Designing a binder against a nucleoside diphosphate kinase-like domain

W134 was the landmark of this site: a broad, flat, greasy tryptophan on a helix of the target that also carries M131, D132, Q135 and K136. Around that helix the surface is strongly charged, with K107, K108, R117, R128 and K136 on the positive side and E68, E72, D132 and E138 on the negative. A binder here has to satisfy an oily patch and a ring of charges together. The target is a nucleoside diphosphate kinase-like domain-containing protein from the Patescibacteria group; kinases of this family pass phosphate groups between nucleotides. Everything below, structures and outcomes alike, was computed; nothing was measured in a laboratory.

The target sequence is: MSIEDRLTRGIEIKETIPKAEIAFAFLKPDSLDDLPEIEKILNEHGLEIIYQEKVRLSGQTVDEIYKESKGEHFYEAMKGYLTKNDVIVLLVGGPGHEAQKTLLSLKKDGGKNGIIREKFQKIPPVSRETMDLWQKGEHPQQDQVSVIITQKNVMHTADSTEEALNSLKLILGPKFEGMKKKGNLPAELWDLFDDENKKQEL

The binder was a minibinder of 74 residues. Its first helix lies near the start of the chain, and its third runs almost to the end, at L74. The starting sequence, which was the first parent, was: SKKYKELMDVFEFQEKVKDHPLFAKEYEQVKALAEKVIAKGGKLTPEEEAELEELRDKNYKIMLKYLKEISNRL

This is the structural model for those sequences.
């Protein structure tokens, strides 16, 4: 059923997916092949992938998502890694629950890796010697170590529903607008990125 | 010596991160050890070597904690 068909039939009172049921992640470039097993874990915890897309993140997108890291010595290496390789962006749904909180707990748990990072992170802990050299900027493979430490950790997730919606809008907003114009965007996603106040005014 | 270089490396790092909340507590202890050893011509006693190893372990664990906190956003 197209968006155009729903508009014609007067489904303006239809329910957009509640914000509490939306979550955001993207798979890091070295973990894209783990998606089927990661999806299985998501499903086992009441989450589902509503939309996925392999994208190349722009530098501007990386700067916004990771703005709190911009002053770190490893930043340019991680930005290069994320902009020169594909990621898979995930729009995740979690009916009846706080989806972003649930997704975050699968990534981390009480200061530890959650089950997704625990199962799929392939890089062993960095040795003290490597850490000492890297923090000085003197490791023979400084950029590679920066990527290993900061980015080869399976997936990124938002820390809150607000951050999730902002990131999804930044990455998928233009794509969804194009799909709206072609009548290809599912109705429950049409107003997903609208301001909450604007939605209530309808 | 090797131990002196290790101490200077820890001190140099702590100078760089001294204002960060996770590392601020460690800075004064590292600074005090470094200044004492420098004043003695760069030689560490066995007790100071043990203190250095404890500080290197703490720094490593704090760095892992810091990276884990950053990893939530990364």

The model could not place this starting design on the target with any confidence, so its contacts were unknown.

The first variant carried E53Q/D57N/Y60F/L67M, all on the binder's third helix. It underperformed the parent in silico, and the parent was kept. Two edits swapped an acid for its neutral amide, one took the hydroxyl off a tyrosine, and one exchanged leucine for the more flexible methionine. Neither parent nor variant had a trustworthy pose, so no contact explains the drop, and four edits made together cannot be told apart.

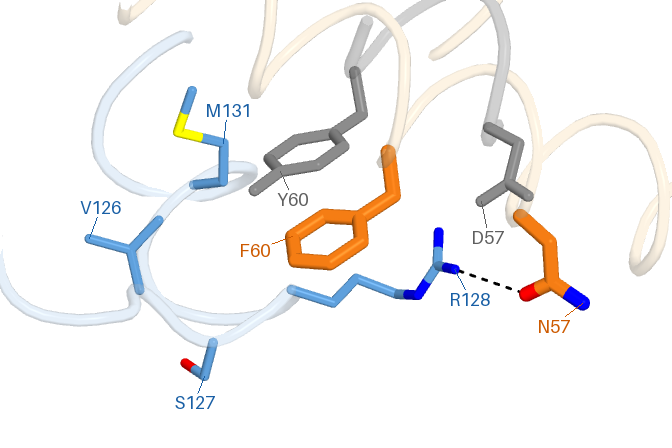
Close-up of Y60F and D57N, with target residues V126, S127, R128 and M131 in blue, the old side chains in gray and the new ones in orange. Dashes in these pictures mark polar contacts in a single prediction; some don't hold up in repeat predictions, and the text doesn't count them.

The next variant was Y60I, at one of the same helix 3 positions. The edit was predicted to diminish binding, so Y60 stayed. Isoleucine is greasy like part of tyrosine, but has neither the aromatic ring nor the hydroxyl. Losing them may have mattered, though without a dependable pose on either side this remains a guess.

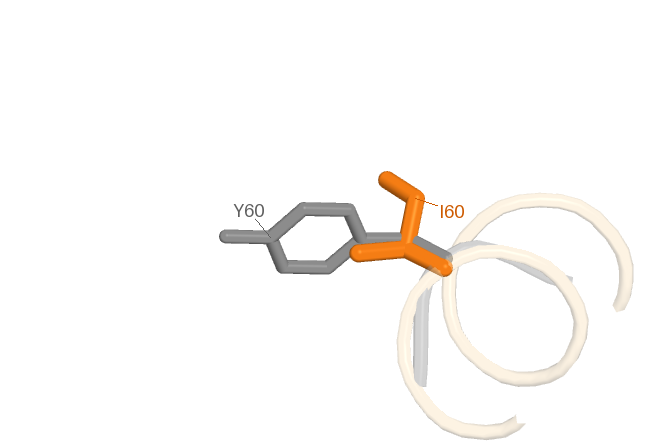
Close-up of Y60I, with the old binder laid onto the new pose and no target residue close enough to be drawn.

R56K came next, again on helix 3 of the binder. This variant also underperformed the parent, which was carried forward unchanged. The edit kept the positive charge but replaced arginine's wide, flat charged group with lysine's compact one. Charge alone was evidently not enough to hold the prediction level, but the contacts were still undefined and do not say why.

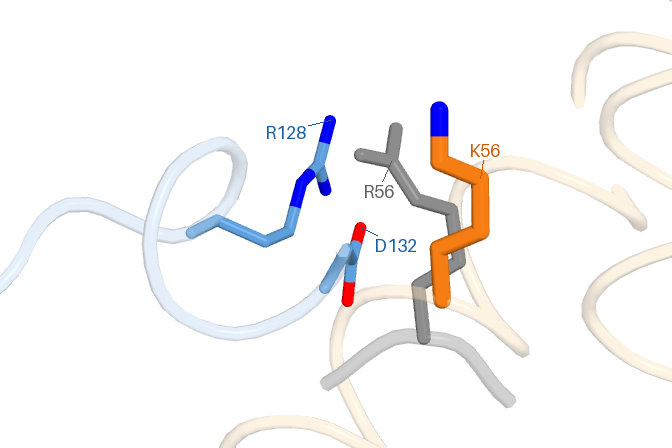
Close-up of R56K, with target residues R128 and D132 drawn.

K68Q, near the end of helix 3, replaced a charged side chain with a neutral polar one. It outperformed the parent by a large margin in silico and became the new parent. The model now settled on a pose, in which the binder's Q68 made a hydrogen bond to the target's N113. What K68 had been doing was never resolved, and one hydrogen bond seems too little to account for so large a change.

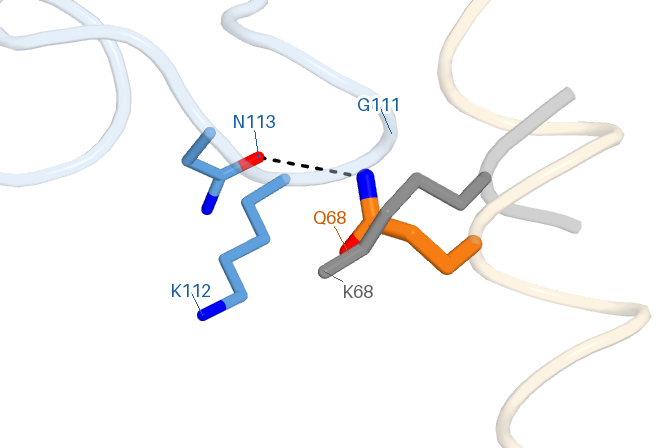
Close-up of K68Q, with target residues G111, K112 and N113 drawn.

With a pose in hand, S71D could be read against real contacts. The modelled interface deteriorated, and the parent was kept. In the parent, S71 held the target's R117 twice, through its backbone and through its side chain. D71 kept the backbone hydrogen bond, packed against R117 and added a salt bridge to it. Elsewhere, the binder's K16 lost its salt bridge with the target's E72. On paper the new acid looks like a fair trade, so the contacts do not really explain the result.

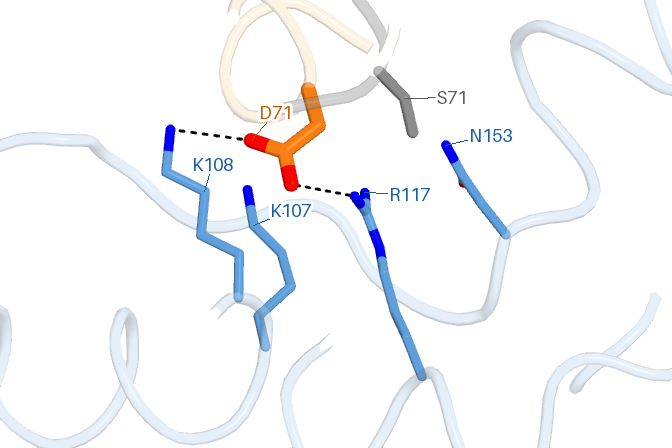
Close-up of S71D, with target residues K107, K108, R117 and N153 drawn.

E53D kept the negative charge on helix 3 but shortened the side chain that carries it. It was predicted to diminish binding, and E53 remained. E53 had formed a salt bridge with the target's R128; D53 held nothing steadily. The likely reason is reach, since aspartate is shorter than glutamate. The binder's D9, K16 and Y60 also lost contacts with K136, E72 and S127, while its L67 gained packing on M131.

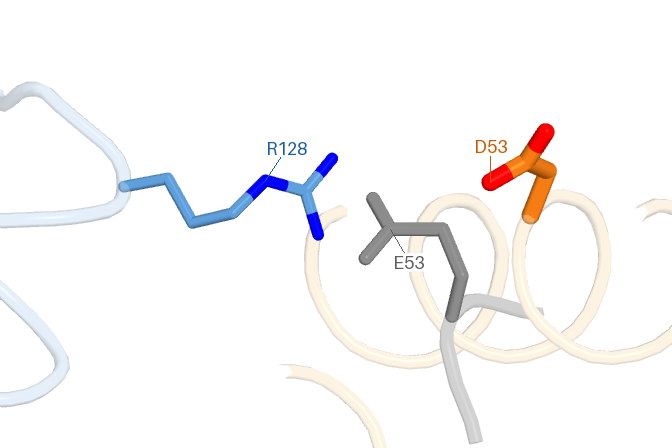
Close-up of E53D, with target residue R128 drawn.

Q68L then tested a greasy side chain where glutamine had been. The variant did worse than the parent in silico and was dropped. L68 packed against the target's G111 and K112, and the binder's R73 picked up a salt bridge with E68, but the hydrogen bond from Q68 to N113 was gone. One inference is that this polar spot repays a side chain that can hydrogen-bond more than one that can only pack.

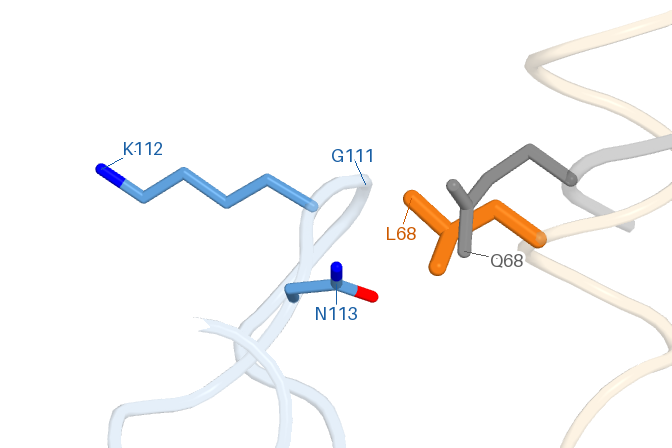
Close-up of Q68L, with target residues G111, K112 and N113 drawn.

N72M, also near the end of helix 3, was predicted to leave binding about where it was, so the parent stayed. N72 made a backbone hydrogen bond to the target's K107 and packed on K108. M72 kept both and added packing on L104. Away from the edit, L67 gained packing on M131 and R73 a salt bridge with E68, while three polar contacts disappeared: K16 with E72, Q68 with N113, and the side chain of S71 with R117. Gains and losses may simply have offset each other.

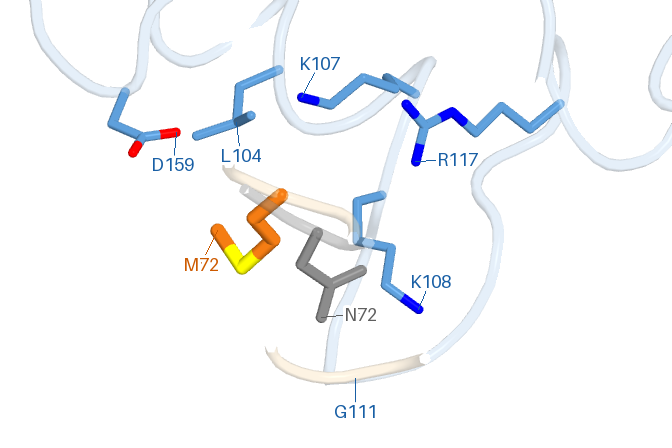
Close-up of N72M, with target residues L104, K107, K108, G111, R117 and D159 drawn.

At the same position, N72D put in a negative charge with almost no change in size. This edit was predicted to boost binding, and the variant became the parent. The contacts of residue 72 itself were unchanged: the backbone hydrogen bond to K107 and the packing on K108. An acid beside two lysines is probably favored by charge, even though no salt bridge was modelled. The variant improved despite losing D9's packing on K136, K16's salt bridge with E72 and the S71 side chain's bond to R117; L67 now packed on M131, and Q68 on G111.

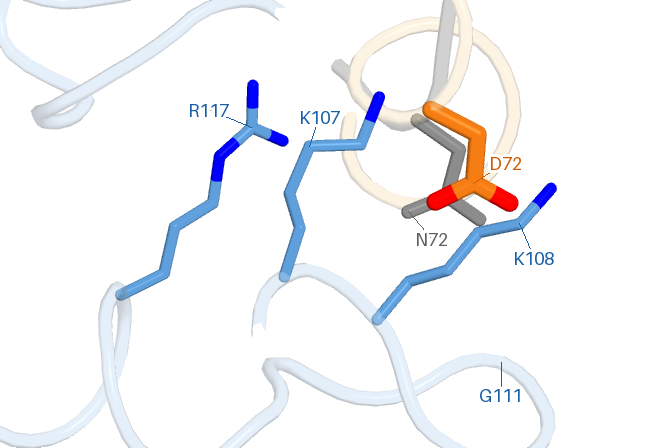
Close-up of N72D, with target residues K107, K108, G111 and R117 drawn.

V10L moved to the binder's first helix and enlarged a greasy side chain by one carbon. The modelled interface improved, and this variant was carried forward. Yet neither V10 nor L10 had a steady contact with the target. Nearby, D9 regained its packing on K136, and K5 came close to that same lysine, an unfavorable pairing of like charges. Any benefit from L10 would have to be indirect, perhaps through filling space within the binder, which the target contacts cannot show.

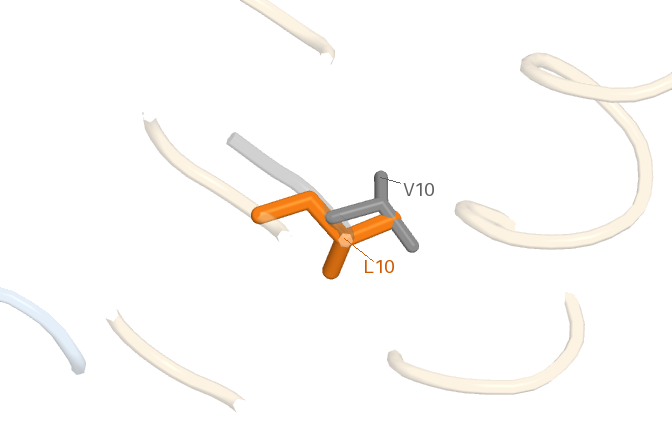
Close-up of V10L, with no target residue close enough to be drawn.

Q68K returned lysine to position 68, now in a changed background. Its predicted binding was on a par with the parent's, so Q68 was retained. Q68 had only brushed the target's G111, K112 and N113 in this parent. K68 packed on G111 and K112 and hydrogen-bonded to N113, and K5 no longer crowded K136. That looks like a gain, but a second positive charge beside K112 may have cancelled it.

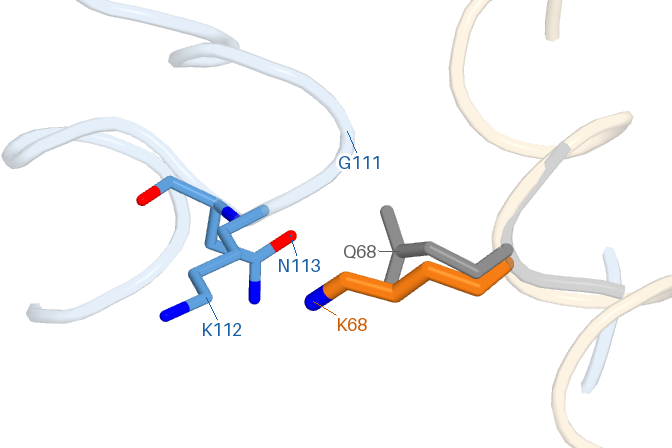
Close-up of Q68K, with target residues G111, K112 and N113 drawn.

K3E/Q14F/V17M/Q68K combined three edits on helix 1 with the lysine at position 68. Together they outperformed the parent in silico, and all four were carried forward. Residues 3, 14 and 17 had no steady target contact before or after, and K68 now only grazed G111. The visible change was at the binder's K5, which formed a salt bridge with the target's E138. Q68K alone had made no real difference, so the gain probably depended on the helix 1 edits, singly or in combination; which one mattered is unknown.

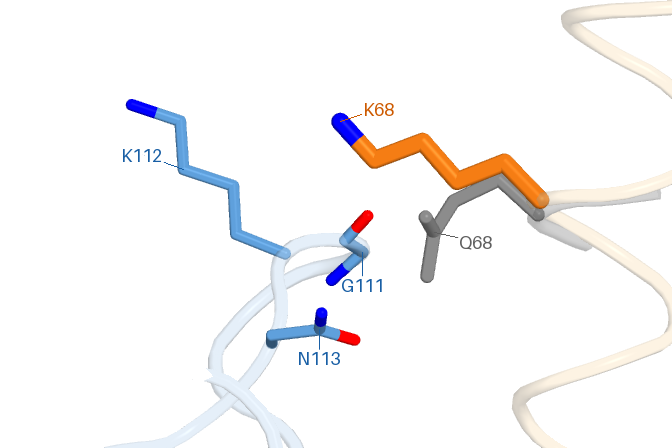
Close-up of Q68K in the combined variant, with target residues G111, K112 and N113 drawn.

L74I changed the binder's last residue, in the loop after helix 3, to another greasy side chain of the same size. It was predicted to perform level with the parent, and L74 was kept. The backbone hydrogen bonds to the target's K28 and Y66 survived, as did the packing on Y66 and T150; only the packing on F74 of the target was lost. The two residues are so alike in size and polarity that a near tie is unsurprising.

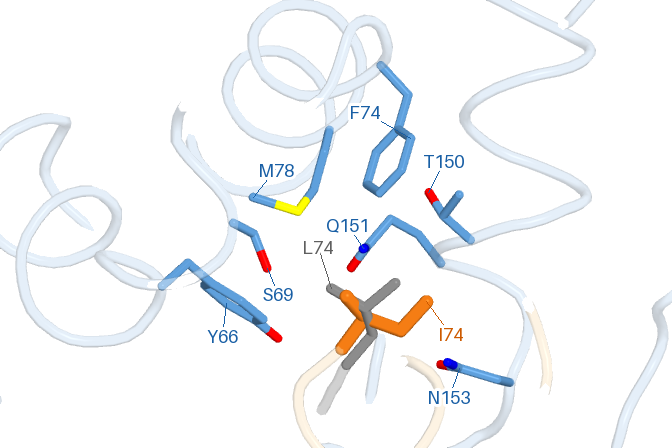
Close-up of L74I, with target residues Y66, S69, F74, M78, T150, Q151 and N153 drawn.

L67F put an aromatic ring at the center of the greasy patch. The variant underperformed in silico, so L67 stayed. L67 had packed on the target's M131, W134 and I149; F67 kept all three and added V126. R56, M63 and I70 of the binder also gained contacts. Against that, Y60 lost its hydrogen bond to the backbone of V126 and its packing on S127, and D72 lost its backbone hydrogen bond to K107. A plausible reading is that the bulkier ring disturbed its neighbors more than its own packing repaid.

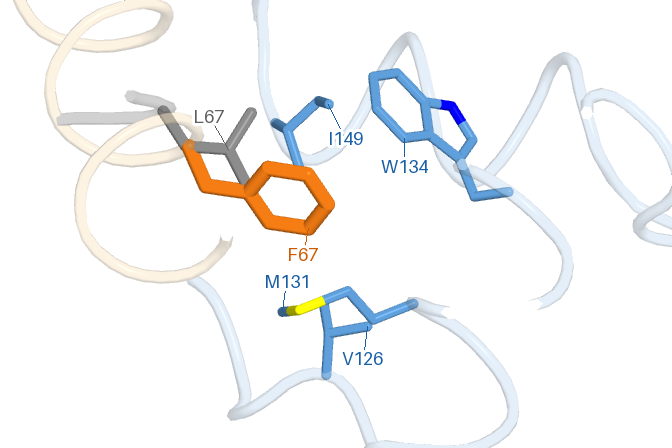
Close-up of L67F, with target residues V126, M131, W134 and I149 drawn.

R56P/D57V/K68V/D72Y altered four helix 3 positions at once. Predicted binding fell far below the parent's, and the variant was discarded. In the parent, R56 packed on the target's R128 and formed a salt bridge with D132, D57 formed a salt bridge with R128, K68 grazed G111, and D72 held K107 through its backbone and packed on K108. In the variant no reliable pose remained. All four charges were removed, including those paired with R128 and D132, which may be much of the story, but the edits cannot be separated.

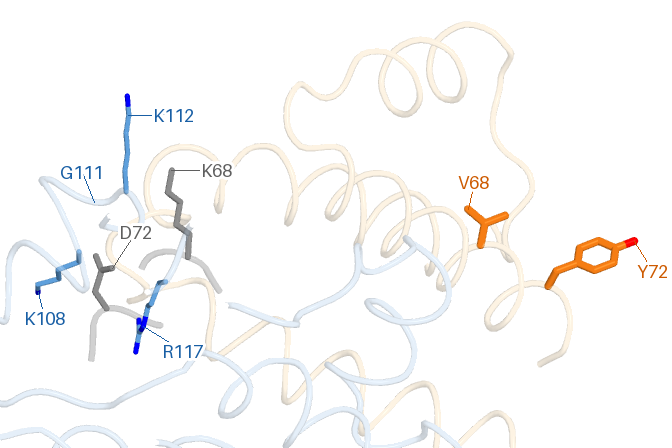
Close-up of D72Y and K68V, with the variant laid onto the earlier design's pose and target residues K108, G111, K112 and R117 drawn.

D9L replaced an acid on helix 1 with a greasy side chain. The edit was predicted to diminish binding, and D9 was kept. D9 had packed on the target's K136 and formed a salt bridge with it, although E138 sat close by with the same negative charge. L9 still packed on K136 but could not pair with its charge, which is the likeliest cost. K5 also lost its salt bridge with E138, while Y60 gained packing on V126.

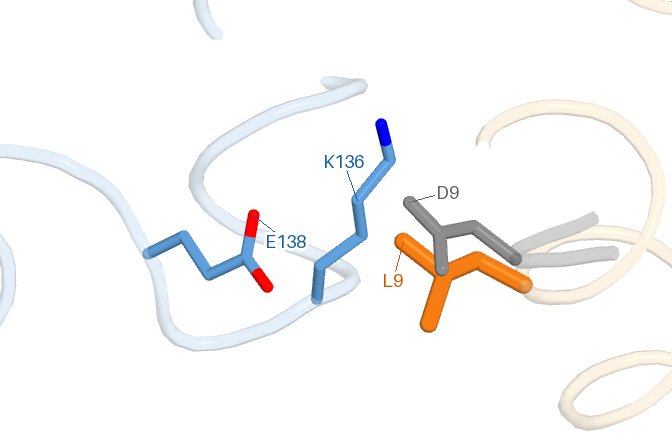
Close-up of D9L, with target residues K136 and E138 drawn.

M63Y placed an aromatic, polar-tipped side chain on helix 3, facing the target's M131 and Q135. It did worse than the parent in silico, and M63 stayed. Y63 kept both contacts, added packing on W134 and made a hydrogen bond to H73, while the binder's R73 packed on E68. The one listed loss was L67's packing on I149. More contacts did not mean a better prediction; the larger, stiffer ring may have fitted poorly.

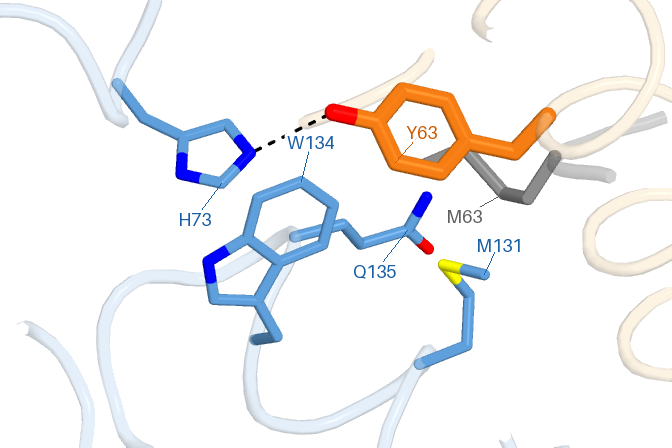
Close-up of M63Y, with target residues H73, M131, W134 and Q135 drawn.

M63W tried a larger ring still at that position. Here the modelled interface deteriorated badly, and the parent was kept. W63 packed on the target's M131, W134 and Q135 and hydrogen-bonded to Q135, but on helix 1 the binder's K5 lost its salt bridge with E138 and F13 its packing on Q135. As with tyrosine, excess bulk is the simplest inference.

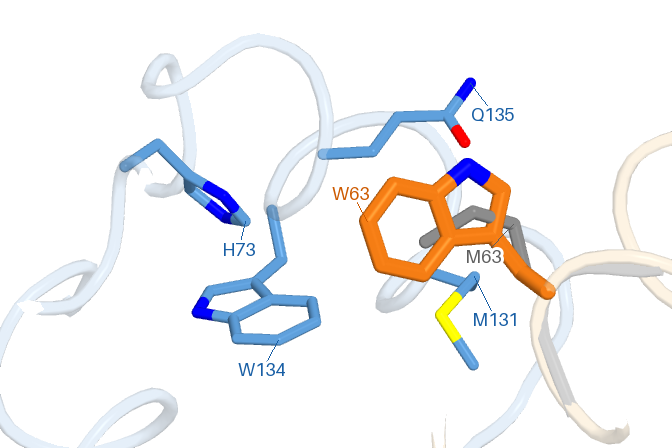
Close-up of M63W, with target residues H73, M131, W134 and Q135 drawn.

The best design overall was therefore the K3E/Q14F/V17M/Q68K variant, which also carried N72D and V10L. Position 68 ended as the lysine it had begun with. This design was predicted to outperform the starting one by a large margin, with a confident pose. Its sequence is: SKEYKELMDLFEFFEKMKDHPLFAKEYEQVKALAEKVIAKGGKLTPEEEAELEELRDKNYKIMLKYLKEISDRL

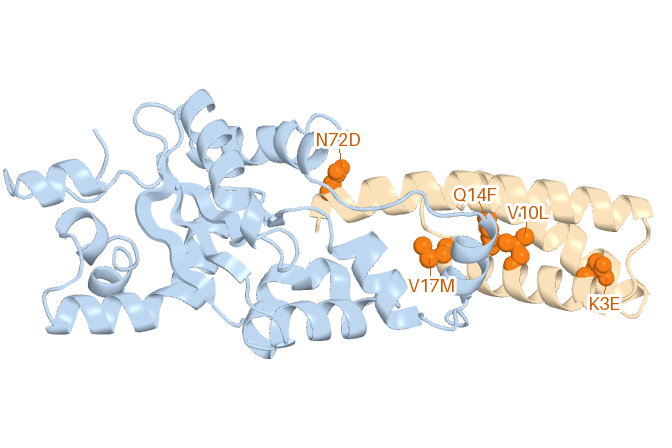
The whole final complex, with the target in pale blue, the binder in pale orange and the side chains that differ from the start shown as orange spheres.

What does this target want from a binder? The predictions favor a helix with a greasy stripe and charged flanks. The stripe is M63, L64, L67 and I70, lying against the target's M131, W134, I149 and F74. It seems to want flexible or medium-sized side chains: rings at 63 and 67 were predicted to hurt even where they added contacts. L74 closes the end of the stripe, and isoleucine served about as well there.

The flanks call for matched charge. E53 and D57 pair with the target's R128, R56 with D132, D9 with K136, and K5 with E138. Length counts as well as sign, since aspartate at 53 lost its partner. At 56, lysine was predicted to be worse than arginine. The evidence at 57 comes only from variants with several edits, so it is weaker. Y60 is best left as tyrosine, whose side chain hydrogen-bonds to the backbone of V126.

At 72, beside K107 and K108, an acid was favored over asparagine, while methionine was merely neutral. An acid is not welcome everywhere near positive charge, however: at 71, next to R117, serine was preferred. Position 68 depends on its surroundings. Glutamine was far better than lysine at first and no better later, while leucine was worse than glutamine. Finally, helix 1 residues that never touch the target can still shift the prediction, as V10L did. The things to avoid are oversized rings in the greasy stripe, the loss of paired charges, and the assumption that more contacts always make a better design.